Engineer: The target is ethanolamine-phosphate cytidylyltransferase.

Target sequence: MNYDIPFPFLGRGRAAVATPTTPPSLSALKRPVARTILTYGGFDGFHTGHGDWLRQLSQLGSDLVVGCHSDAFCTRLGQPAQKGFAARRAVLERCRFVSRVIPLETWDQTRSDIVNYNVSVLALPEHIRLPMSGLDEIVQVLRLPMRHRQTASRFSA

Starting minibinder: SAEAERRAAAREEILVDLYRVELEFRGGVLSPDQEDKLRTLAAIAARELAASGLSPEQEARAAYEQYRREFSPEVVERVRRLYGLQ

Analyst: All effects on binding are estimated from modelled structures, and neither the structures nor the effects have been tested experimentally.

Engineer: What does Ile44→Lys do in the binder's second helix?

Analyst: It ranks lower than the starting design, which remains the baseline. A branched hydrophobic side chain gives way to a long, positive one. Neither design docks reliably in the predictions, so no particular contact can be blamed.

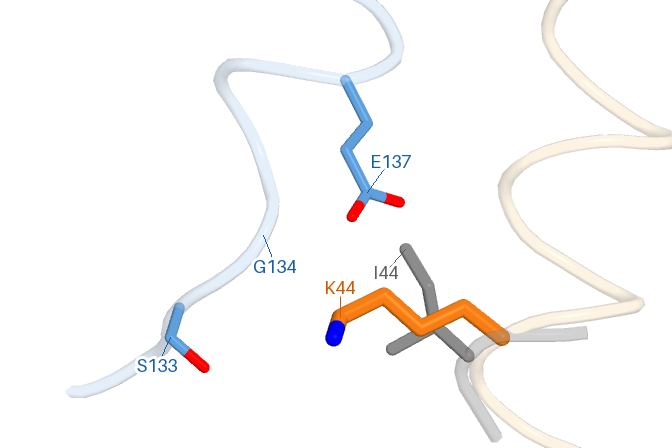
Ile44→Lys, with the old side chain in gray, the new one in orange, and target Ser133, Gly134 and Glu137 in blue. Throughout, dashed lines are the polar contacts of just the one model drawn; the text goes by what most predictions agree on, which may be fewer bonds.

Engineer: And a small polar residue there, Ile44→Ser?

Analyst: Predicted affinity is lower than the baseline's, and the binder's placement stays uncertain. Since both lysine and serine fall short of isoleucine, this position may prefer a hydrophobic side chain.

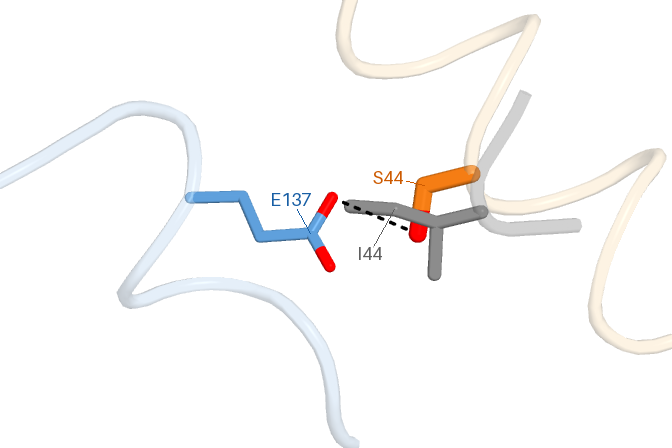
Ile44→Ser, shown with target Glu137.

Engineer: How about Asp33→His, earlier in that helix?

Analyst: This variant also ranks lower. It trades a short, negative side chain for a largely neutral ring, but without a dependable binding position before or after, the contacts offer no explanation.

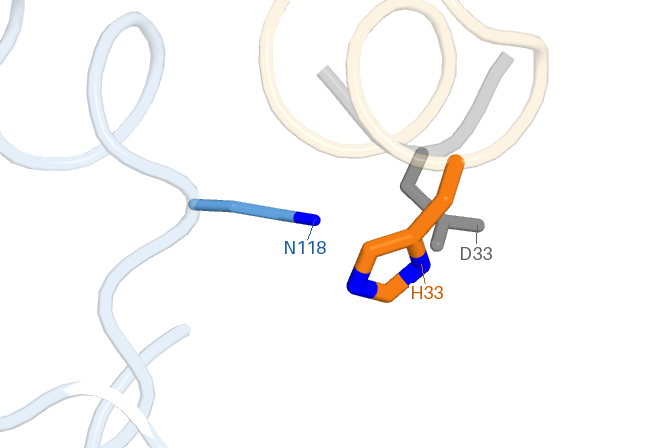
Asp33→His, shown with target Asn118.

Engineer: What happens with Lys37→Leu, one turn along?

Analyst: Predicted affinity is lower, so lysine stays. Leucine lacks its reach, charge and hydrogen-bonding tip. Any of these could matter, though the docking is too uncertain to say which.

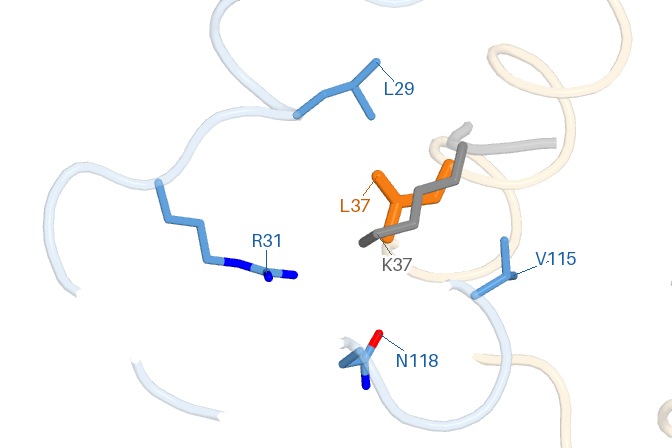
Lys37→Leu, with target Leu29, Arg31, Val115 and Asn118.

Engineer: How does Glu70→Thr fare in the third helix?

Analyst: It ranks about level with the baseline and is not kept. The glutamate has no contacts that can be assigned reliably, while the shorter, neutral threonine just grazes target Ser112.

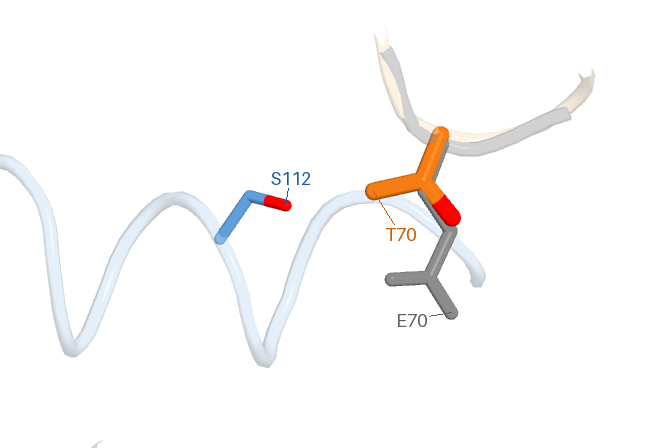
Glu70→Thr, shown with target Ser112.

Engineer: What about Arg39→Pro in the second helix?

Analyst: That ranks lower. Neither version has a well-defined position on the target. Proline lacks a backbone hydrogen-bond donor and tends to kink helices, so damage to the binder's own structure is a plausible cause.

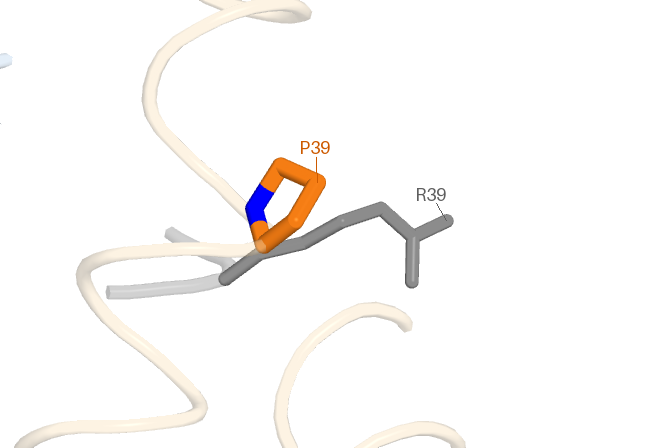
Arg39→Pro, with no target residue near enough to be drawn.

Engineer: And its neighbour, Thr40→Lys?

Analyst: The modelled interface improves, and this variant becomes the baseline. With threonine the docking is unresolved, whereas lysine rests against target Ile138. The hydrocarbon stem beneath lysine's charged tip can cover a hydrophobic surface, which may lie beyond threonine's reach.

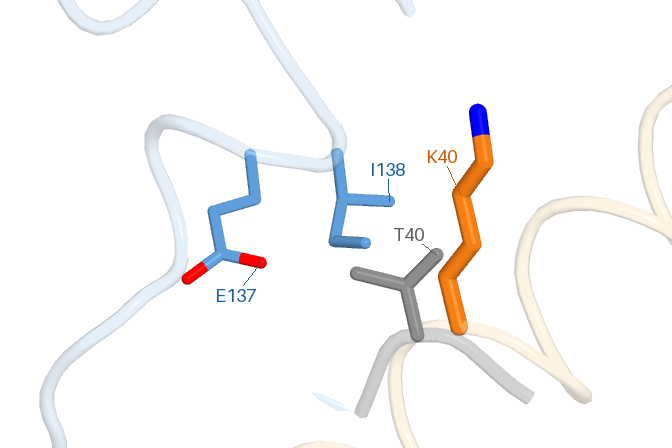
Thr40→Lys, with target Glu137 and Ile138.

Engineer: With Lys40 in place, what does the loop mutation Val29→Ile do?

Analyst: Predicted affinity is essentially unchanged, so valine stays. Neither side chain touches the target consistently. Elsewhere, binder Arg7 and Leu41 gain packing against target Leu10 and Ile114, respectively. Meanwhile binder Glu22 loses its hydrogen bond to target Ser112, and binder Leu85 leaves target Phe7. These changes may cancel out.

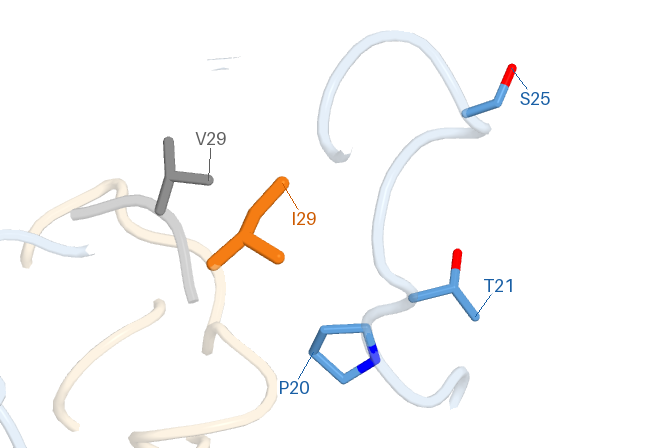
Val29→Ile, with target Pro20, Thr21 and Ser25.

Engineer: What comes of Gln66→Trp in the third helix?

Analyst: The modelled interface deteriorates. Glutamine only brushes target Arg111, and with tryptophan the binder no longer docks convincingly. The bulky ring may be hard to accommodate there, and the baseline keeps glutamine.

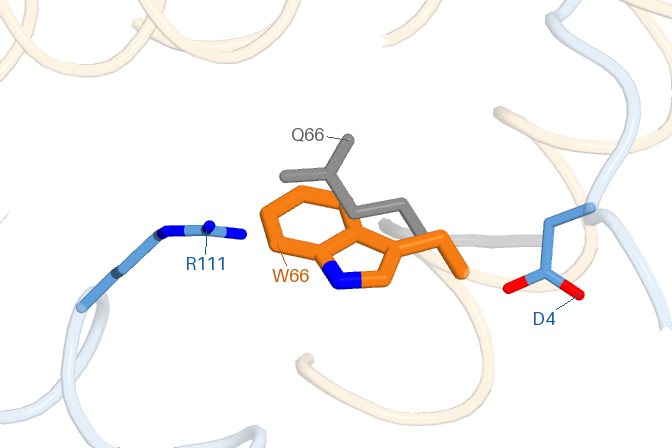
Gln66→Trp, with target Asp4 and Arg111.

Engineer: How does Leu38→Ile compare, back in the second helix?

Analyst: It ranks far higher and joins Lys40 in the baseline. Both isomers lie against target Val115, but the binder shifts. Its Ile14 gains packing with target Phe9, while its Ile44 and Tyr64 leave target Ile138 and Asp4, respectively, and its Glu48 loses a hydrogen bond to target Ser133. Isoleucine branches closer to the backbone and may fit the valine better, although the contacts alone don't explain so large a gain.

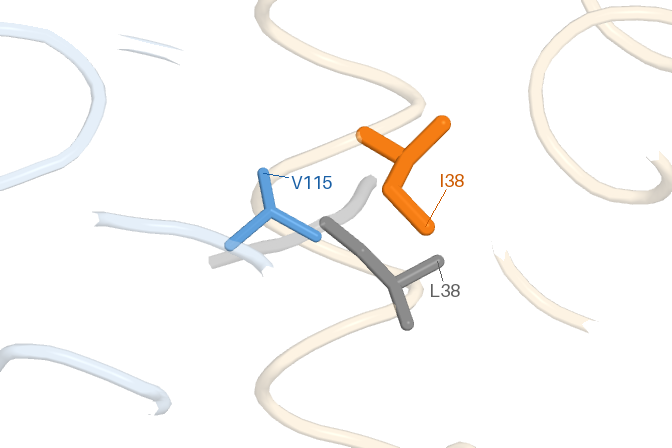
Leu38→Ile, shown with target Val115.

Engineer: What about reversing a charge in the fourth helix, Arg80→Asp?

Analyst: The ranking hardly moves, and arginine is retained. Neither residue has a lasting contact with the target. Binder Gln34 loses its hydrogen bond to the backbone of target Asn116, at no apparent net cost.

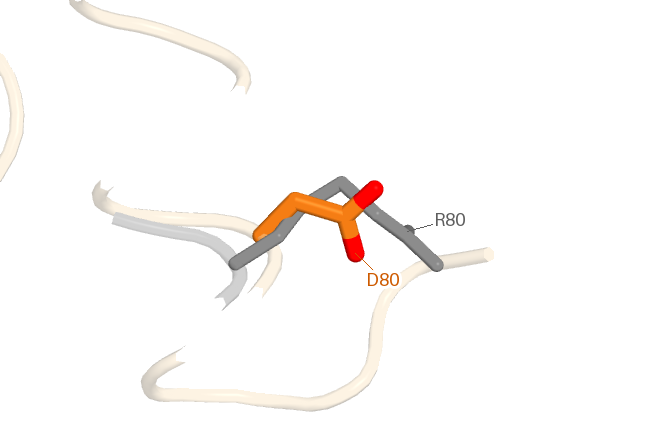
Arg80→Asp, with no target residue within drawing distance.

Engineer: And Lys40→Arg, which preserves the charge?

Analyst: Predicted affinity is about the same, so Lys40 stays. Arginine keeps the packing against target Ile138 and adds a hydrogen bond to the backbone of target Glu137. The binder shifts, its Arg69 forming a salt bridge with target Asp108 as its Ile14 leaves target Phe9. Either long, positive side chain seems to suit this position.

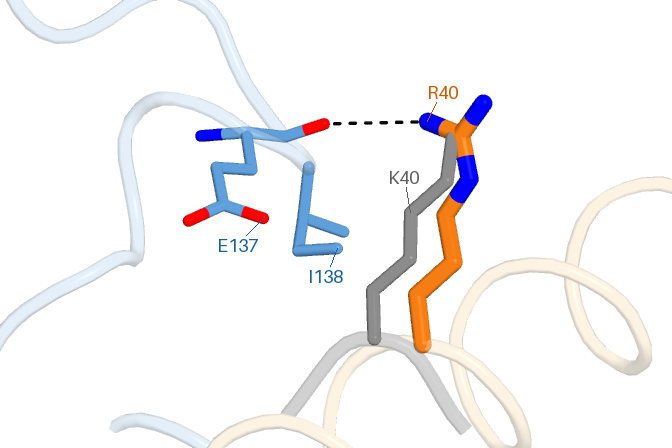
Lys40→Arg, with target Glu137 and Ile138.

Engineer: What does Tyr64→Leu do in the third helix?

Analyst: It ranks far lower and is dropped. Neither the baseline's tyrosine nor the leucine holds a steady contact with the target, yet the variant docks differently. The aromatic ring might support the binder's own shape, but direct contacts don't account for the result.

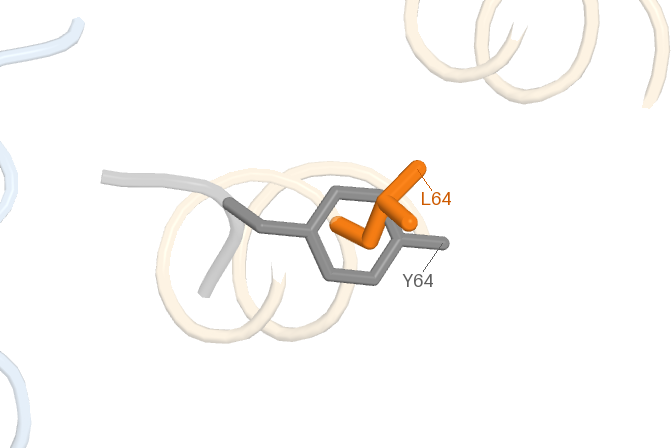
Tyr64→Leu, with no target residue close enough to appear.

Engineer: How about Asp17→Glu in the first helix?

Analyst: Predicted affinity is much lower. Aspartate forms a salt bridge with target Arg14, whereas glutamate finds no consistent partner and the binder sits differently. The charge is the same, so the extra methylene probably upsets the geometry. Aspartate stays.

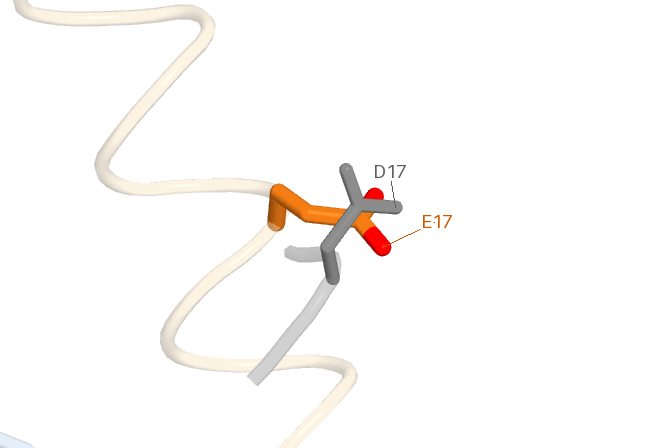
Asp17→Glu, with no target residue near enough to be shown.

Engineer: And Arg6→Met in the same helix?

Analyst: It ranks alongside the baseline and is not adopted. Arginine has no regular partner on the target, while methionine makes a hydrophobic contact with target Leu10. Binder Ile14 loses its packing with target Phe9, however, perhaps offsetting that addition.

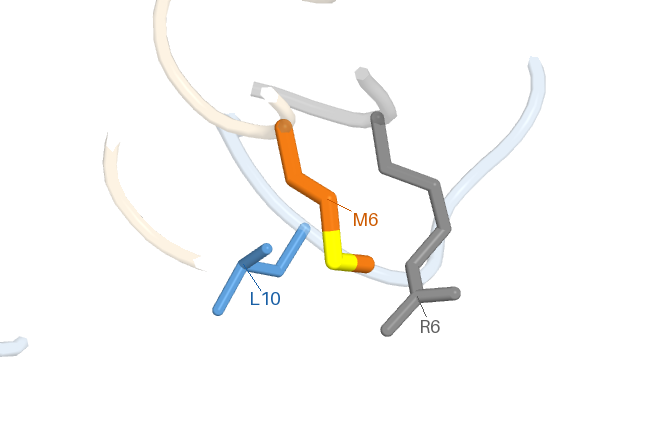
Arg6→Met, shown with target Leu10.

Engineer: What happens with Glu48→Val in the second helix?

Analyst: The modelled interface deteriorates sharply, so glutamate is kept. It only skims target Ser133 in the baseline, but with valine no reliable docking remains. That light contact hardly explains the size of the effect. Valine's short, nonpolar side chain or its weaker preference for helices could contribute.

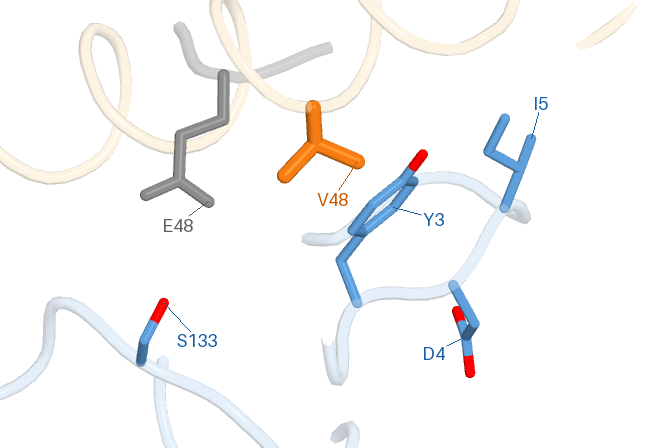
Glu48→Val, with target Tyr3, Asp4, Ile5 and Ser133.

Engineer: And Ala45→Gln, a turn earlier?

Analyst: Predicted affinity is far higher, and the mutation is carried forward. Alanine makes no sustained contact, whereas glutamine reaches target Arg111 and lies against it. Binder Ile44 regains its packing with target Ile138, binder Glu48 recovers its hydrogen bond to target Ser133, and the backbone of binder Glu70 gains one to target Ser112. The longer side chain may fill a gap and steady the surrounding contacts.

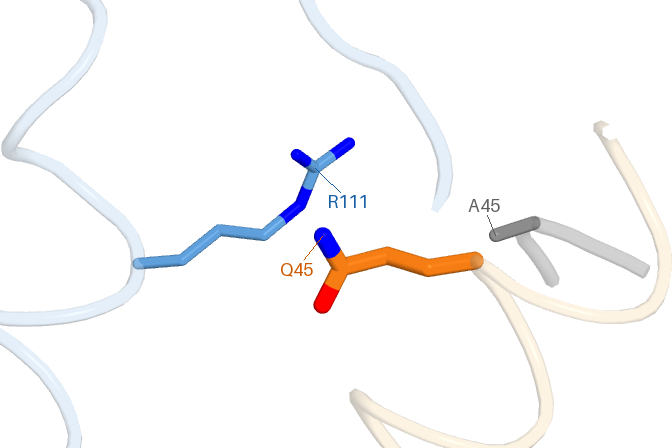
Ala45→Gln, shown with target Arg111.

Engineer: Which design ranks highest overall?

Analyst: The one carrying Leu38→Ile/Thr40→Lys/Ala45→Gln. It ranks far higher than the start, and its interface is predicted with confidence.

Its sequence is: SAEAERRAAAREEILVDLYRVELEFRGGVLSPDQEDKIRKLAAIQARELAASGLSPEQEARAAYEQYRREFSPEVVERVRRLYGLQ

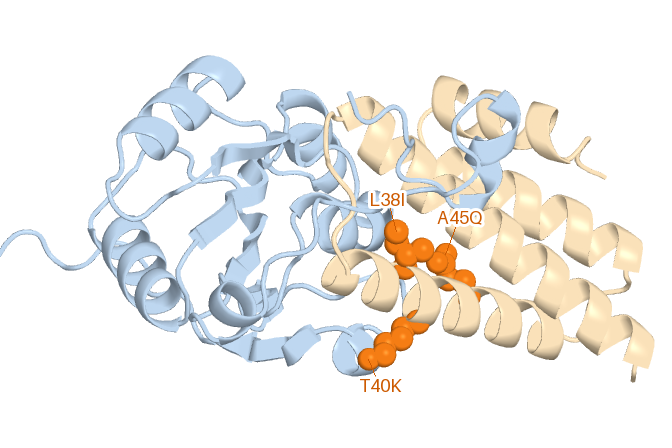
The whole final complex, with the target in pale blue, the binder in pale orange, and side chains that differ from the start as orange spheres.

Engineer: What does this target want from a binder?

Analyst: The predictions favor a binder whose second helix covers target Arg111, Val115 and Ile138. On that helix they prefer isoleucine over leucine at 38, a long lysine or arginine at 40, and glutamine over alanine at 45. Hydrophobic binder Leu41 and Ile44 add packing around target Ile138. Binder Lys37 lies against target Ile114 and Ile138 while hydrogen-bonding to target Asn118 and the backbone of target Val119. Polar residues flank this stretch, with binder Gln34 bonding to the backbone of target Val115 and Asn116, and binder Glu48 to target Ser133.

The neighbouring helices widen the interface. Binder Tyr19 covers target Arg111 and Val115, binder Glu22 hydrogen-bonds to target Ser112, and binder Leu23 and Arg26 meet target Asn116, though no variant probes these positions. Binder Arg69 and Glu70 rest against target Asp108. That glutamate also forms a salt bridge with target Arg111, although threonine does about as well in the starting design.

In the binder, the predictions disfavor lysine or serine at 44, histidine at 33, leucine at 37, proline at 39, valine at 48 and tryptophan at 66. They also favor keeping its Asp17 and Tyr64. Neither is among the final contacts, yet the replacements tried change the docking and greatly lower predicted affinity.